Target, an MmcQ/YjbR family DNA-binding protein from Anaerolineae: MFAGGVMIFDDVRQIAMSFPAVEEHVVFGGPTFKVGKRFLASIAKIAPDTLVLKVPDQLEREYFLATKPDIYYMQPHYASFDCLLIRMTPAEAQEVRDLFEQAWRHYAPRRVVAAYDAANPAQKLS

Starting nanobody: QVQLQESGGGLVQAGDSLRLSCAASGRTSSIFTMGWFRQAPGKEREFVAGIDRIEGDTHYADFVKGRFTISRDNVKNTVYLQMNSLKPEDTAVYYCAAQEDAEPLKDSYDVAYWGQGTQVTVSS

Predicted starting complex, target first:
Amino acid sequence: MFAGGVMIFDDVRQIAMSFPAVEEHVVFGGPTFKVGKRFLASIAKIAPDTLVLKVPDQLEREYFLATKPDIYYMQPHYASFDCLLIRMTPAEAQEVRDLFEQAWRHYAPRRVVAAYDAANPAQKLS
Amino acid sequence: QVQLQESGGGLVQAGDSLRLSCAASGRTSSIFTMGWFRQAPGKEREFVAGIDRIEGDTHYADFVKGRFTISRDNVKNTVYLQMNSLKPEDTAVYYCAAQEDAEPLKDSYDVAYWGQGTQVTVSS
């Protein structure tokens, strides 16, 4: 729970670690979240307090780039990687959690996602 | 799914330079690290250099000792190996490698895709 404060890396860590099979590693000296061996998120080297998050849904990526450019952006340095750059300071924690969940669902083993859904049936309500 | 195409190998004299290129095509979004391994006759394939596709962090085998430089061109989906001060001991087939695991390139068992290889021969 965020008491209305600015989102920081520890908040991102809590979000990432709430999903089954997600692990935190140190890769090239920086904190990196993975599911299995697949990249989910890290801290961007180009800017303090900027998260790199894998975003496999192109329509969702385009939406955030177009509508919330104060929070979500892209740079040519990262353009060949299906990700978003996220400024943590203005970001909303629930929105970041939703994006993390979508990435996790895409890359996690199907049995892991199925077990999660079985344990959390309210998330399947239409 | 991913195809890797090397170029730039050849025969050179000790002390010379060569530049290897590797272009990646296909469904490259799964690739975290690209780089180079080499294999001399009668030896196992060994890591040379790697670069990640997010931050462009580079890493090298100890034998490189600053003689080789790996770089990338994100627009062309290509990595390069600039090899300077070549020695006869650098004679090998050089293979482009791509890894999906979000780790530095190091172990050939973790490589998902290999190129065909390009011969580098350094005469004394």

The site on the target combined aromatic residues (F28, F39, Y78, F81, Y107), basic ones (K34, K37, R38, K45, K54) and the polar H77, S80 and D82. Both chains are numbered sequentially, without an antibody scheme, and mutations always refer to the binder. All structures and binding effects here were computed, not measured.

## Variant 1: P104G

P104G made predicted binding much weaker. The CDR3 proline had rested against target F28, whereas glycine held no lasting contact, and hydrogen bonds to target H77 and S80 were lost elsewhere. Proline may have both covered the aromatic ring and stiffened the loop. The starting design was kept.

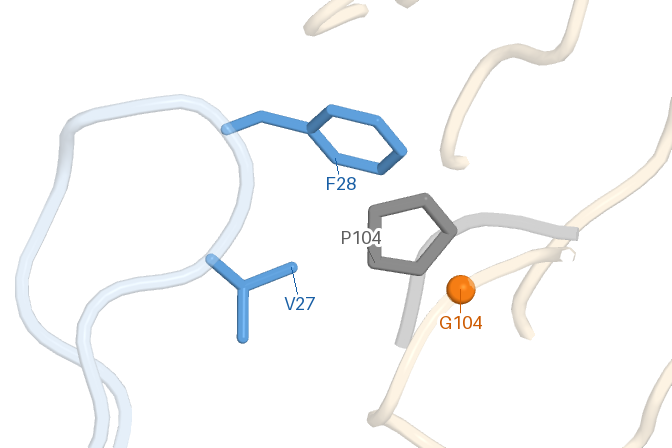
P104G near target V27 and F28, with the old side chain gray, the new one orange and target residues blue. The close-ups each come from a single predicted structure, whose polar contacts are dashed; the text goes by what most predictions agree on, which may be fewer bonds.

## Variant 2: S29G

S29G outperformed the start in silico and became the best design so far. This CDR1 position kept its backbone hydrogen bond to target K54 and added one to the backbone of target D82. Removing the side chain probably let the two main chains approach each other.

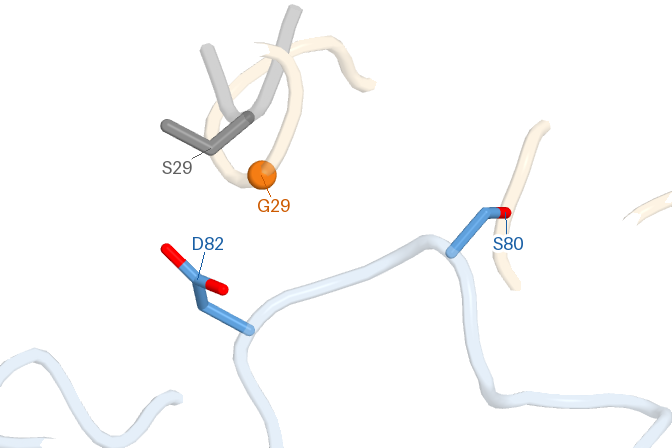
S29G beside target S80 and D82.

## Variant 3: S30D

S30D was predicted to be helpful and was carried forward. Serine had only grazed the target. Aspartate, at the same CDR1 position, formed salt bridges with target R38 and K54 and lay against target Y107, hydrogen-bonding to it. These gains apparently outweighed the like charge of nearby target D82.

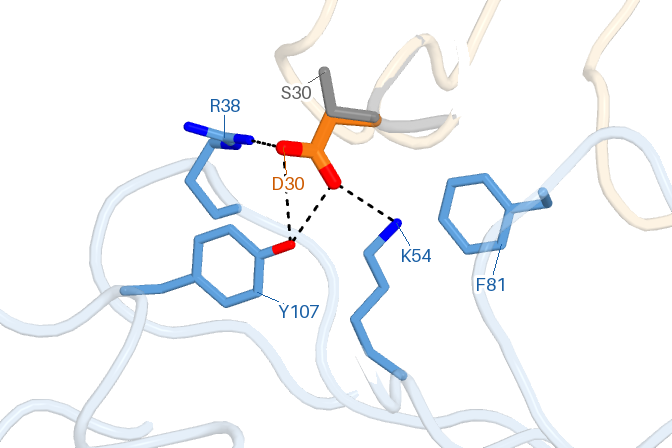
S30D among target R38, K54, F81 and Y107.

## Variant 4: G56T+D101E+S108G

G56T+D101E+S108G left predicted binding essentially unchanged and was not kept. In CDR2, T56 leaned on target H77, which glycine had only brushed, but other hydrogen bonds to target H77 and S80 disappeared. In CDR3, E101 preserved the salt bridge with target K37, and position 108 stayed out of steady contact.

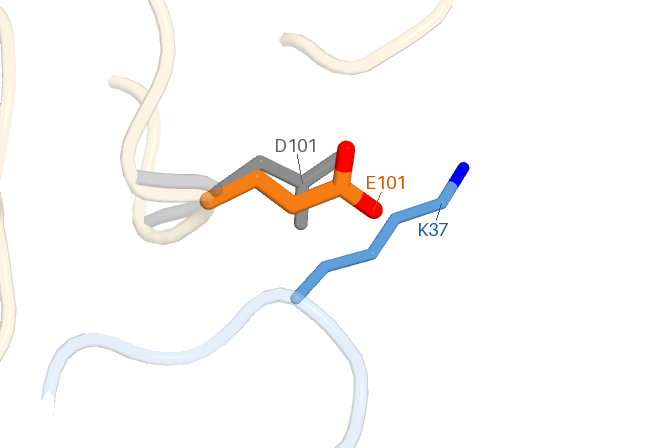
D101E beside target K37.

## Variant 5: T28I+A102L+P104I

T28I+A102L+P104I underperformed the best design so far in silico and was dropped. Binder position 28, in CDR1, remained peripheral. In CDR3, L102 still lay against target K34 and F39 but lacked alanine's backbone hydrogen bond to that lysine. Like glycine before it, I104 lost proline's contact with target F28. Either loss could have contributed.

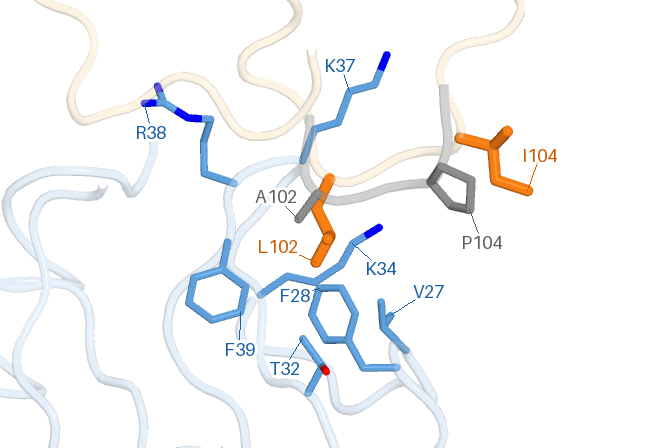
A102L and P104I near target F28, K34, K37 and F39.

## Variant 6: I54F+G56T+D101E

With I54F+G56T+D101E, predicted binding was stronger, and all three mutations were carried forward. In CDR2, F54 met the same target aromatics as isoleucine (F39, Y78, F81) and added a backbone hydrogen bond to target K45. Binder T56 now sat against target F28 and K45, while E101 touched target K37 without a salt bridge.

A larger, flat ring plausibly suited the aromatic cluster. G56T and D101E had brought no gain in variant 4, which pointed toward I54F, although it was never tested alone.

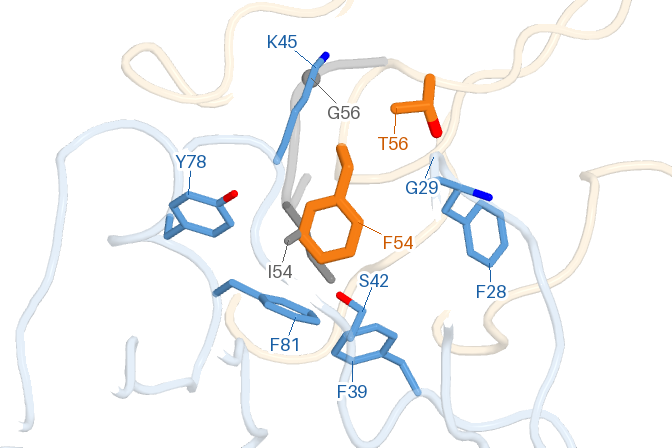
I54F and G56T with target F28, F39, K45, Y78 and F81.

## Variant 7: E101L

E101L was predicted to be harmless, but brought no gain and was not adopted. Leucine lay along target K37 as glutamate had, suggesting that this contact did not require a charge. Binder D30 lost its salt bridge with target R38 at no evident cost.

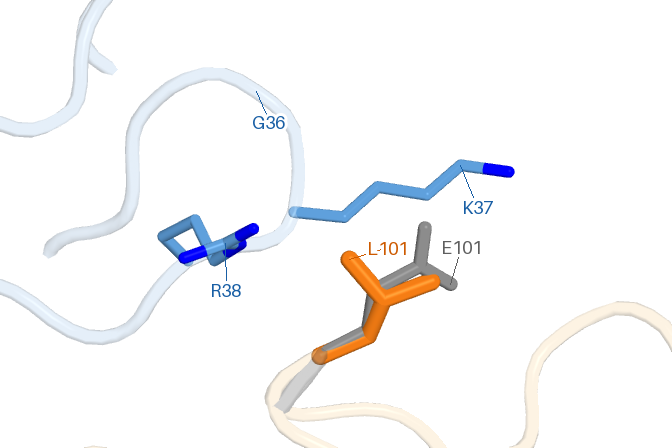
E101L near target G36, K37 and R38.

## Variant 8: T56D

T56D weakened predicted binding, so threonine stayed. Aspartate left target F28 and K45 for target H77, and neighboring CDR2 contacts rearranged. A carboxylate, which is costly to remove from water, may have been a poor match for the face of target F28.

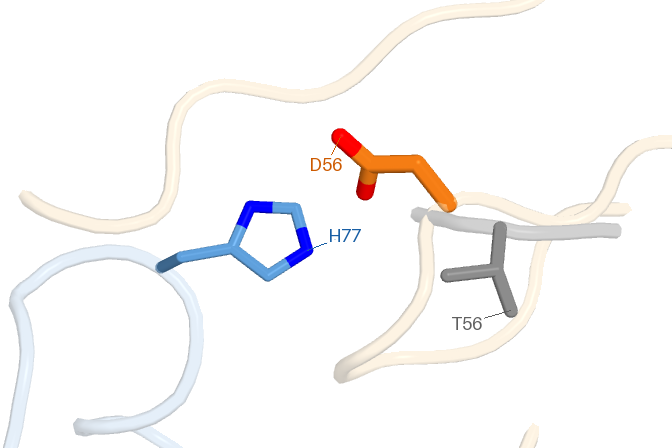
T56D near target H77, with the old binder laid onto the new pose.

## Variant 9: I31L+F32L+A102Q

I31L+F32L+A102Q fell far below the best design so far in silico and was discarded. Binder position 31 stayed marginal, while its CDR1 neighbor L32 retained target F39 and F81 but no longer reached target F28. Binder Q102 lost alanine's backbone hydrogen bonds to target K34 and K37. A missing ring and a displaced CDR3 backbone were both plausible causes.

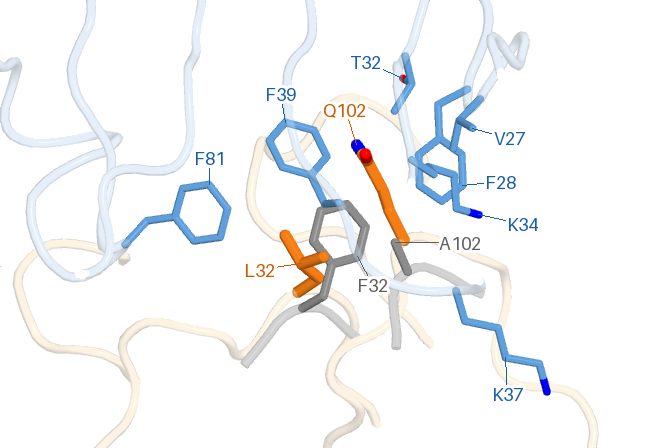
A102Q and F32L with target F28, K34, K37, F39 and F81.

## Variant 10: T28D+E100L+E103Q

T28D+E100L+E103Q was predicted to be harmful and was set aside. Binder D28 hardly reached target S80. In CDR3, L100 replaced a salt bridge to target R38 with nonpolar contact, and Q103 lost the salt bridge to target K34. This variant alone could not show which change mattered.

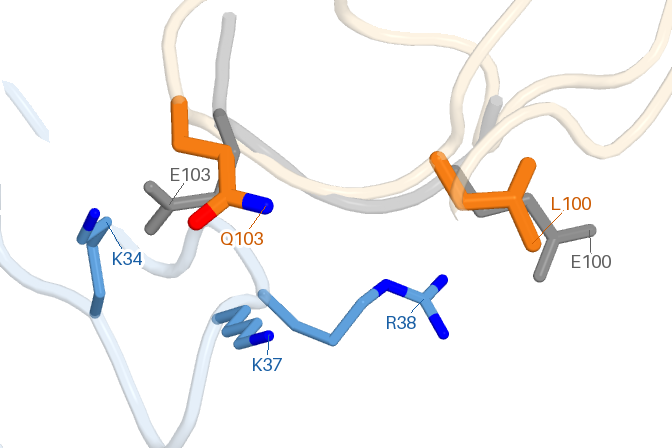
E103Q and E100L facing target K34, K37 and R38.

## Variant 11: F32V+A102Y+E103P

Predicted binding was much weaker with F32V+A102Y+E103P, which was not kept. Binder V32 touched only target F28, giving up target F39 and F81. Binder Y102 lost contact with target F39 and the backbone hydrogen bond to target K34, while P103 lost the salt bridge. Aromatic and charged contacts suffered together, so no single mutation could be blamed.

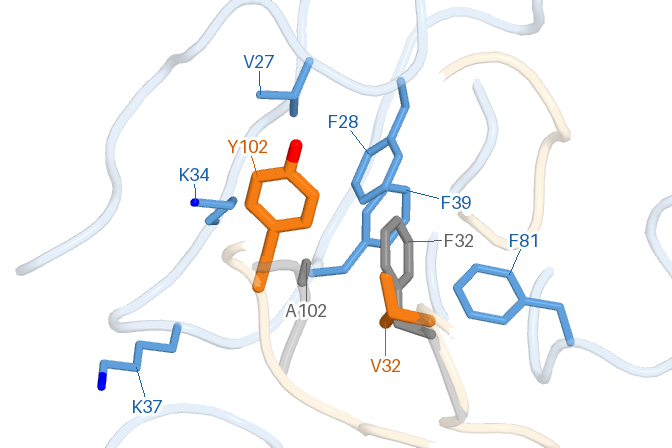
A102Y and F32V near target F28, K34, K37, F39 and F81.

## Variant 12: E103Q

E103Q alone underperformed in silico, and glutamate was retained. Glutamine, similar in size but neutral, lost the salt bridge to target K34 and only skimmed target K37. Some contacts with target F28 also vanished. The charge therefore seemed important, and its removal may have accounted for the decline in variant 10.

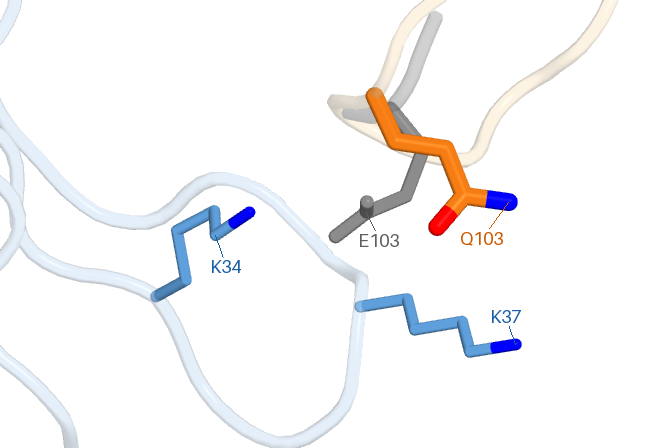
E103Q beside target K34 and K37.

## Variant 13: E100D

E100D made no appreciable difference to predicted binding and was not adopted. The shorter acid scarcely reached target R38, and the salt bridge disappeared. That pairing apparently mattered less than the one between binder E103 and target K34.

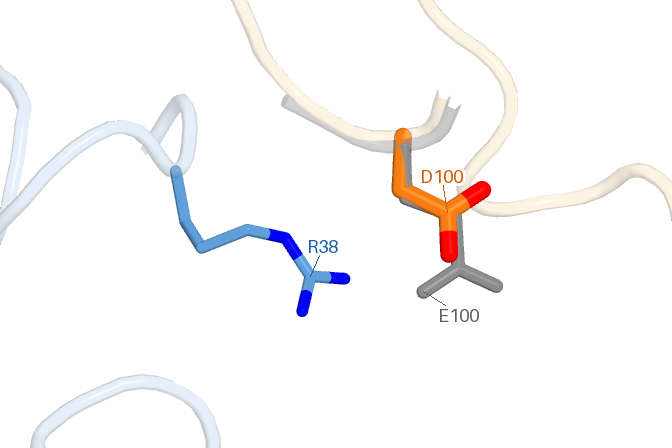
E100D beside target R38.

## Variant 14: G29H

G29H was predicted to be very harmful, so glycine stayed. Histidine kept the backbone hydrogen bond to target K54, but its side chain met target D82 and the main-chain bond to that residue was lost. Serine had lacked this bond too, suggesting that side chains here obstructed the close approach.

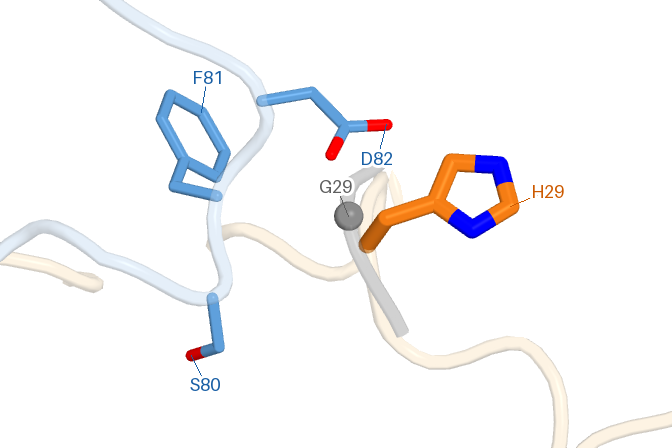
G29H near target S80, F81 and D82.

## Variant 15: D57S

D57S performed about level with the best design so far in silico and was not carried forward. By now this CDR2 position only brushed target F28, with either side chain. Binder F54 lost its backbone hydrogen bond to target K45 without penalty, so that bond appeared dispensable.

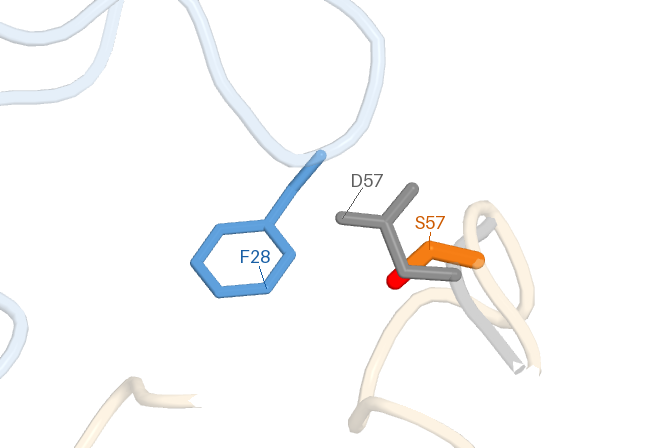
D57S beside target F28.

## Variant 16: R53E

R53E gave weaker predicted binding, and arginine was kept. In CDR2, glutamate still rested on target F81 but lost the hydrogen bond to target S80. Arginine's reach and hydrogen-bond donors probably suited this spot better, despite the many basic residues elsewhere in the site.

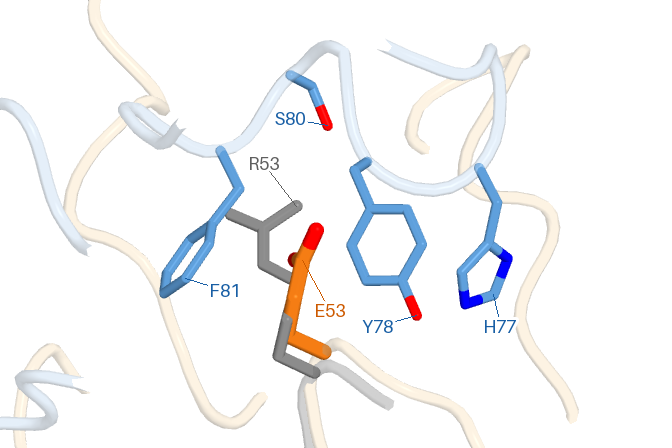
R53E among target H77, Y78, S80 and F81.

## Variant 17: T56S

T56S was predicted to be neutral and did not replace threonine. Serine gave up target K45 but stayed against target F28 and hydrogen-bonded to its backbone. Together with T56D, this suggested a preference for a small, uncharged side chain.

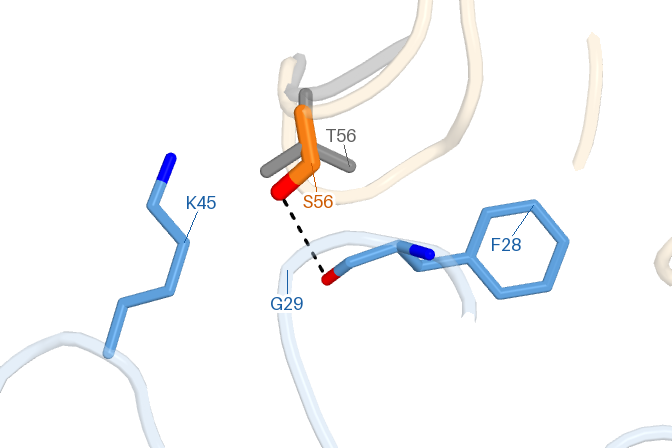
T56S near target F28, G29 and K45.

## The resulting design

The best design overall was variant 6, carrying S29G+S30D+I54F+G56T+D101E. It far outperformed the start in silico, and its interface was predicted with confidence.

Final sequence: QVQLQESGGGLVQAGDSLRLSCAASGRTGDIFTMGWFRQAPGKEREFVAGIDRFETDTHYADFVKGRFTISRDNVKNTVYLQMNSLKPEDTAVYYCAAQEEAEPLKDSYDVAYWGQGTQVTVSS

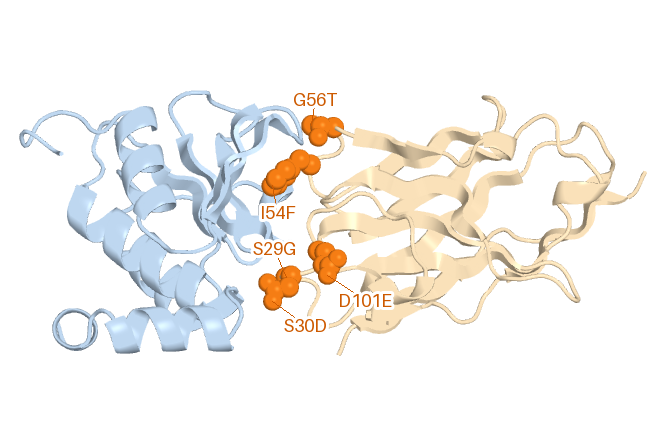
The final complex, with the target pale blue, the binder pale orange and side chains that differ from the start as orange spheres.

## What the target wants

In CDR1, the predictions favored glycine at binder position 29, pairing with the backbone of target D82, and aspartate at 30, facing target K54, R38 and Y107. They also favored binder F32 and F54 against the aromatic cluster around target F39 and F81, though both positions were changed only in combinations.

In CDR2, they favored arginine at 53 and threonine or serine at 56. In CDR3, they favored glutamate at 103 for target K34, proline at 104, and alanine at 102, with its backbone bonded to target K34 and K37. Binder positions 57, 100 and 101 tolerated the single substitutions tried.

The predictions argued against bulk at binder position 29, acids at 53 or 56, neutralizing 103 and replacing P104. Less directly, they disfavored shrinking 32 or enlarging 102.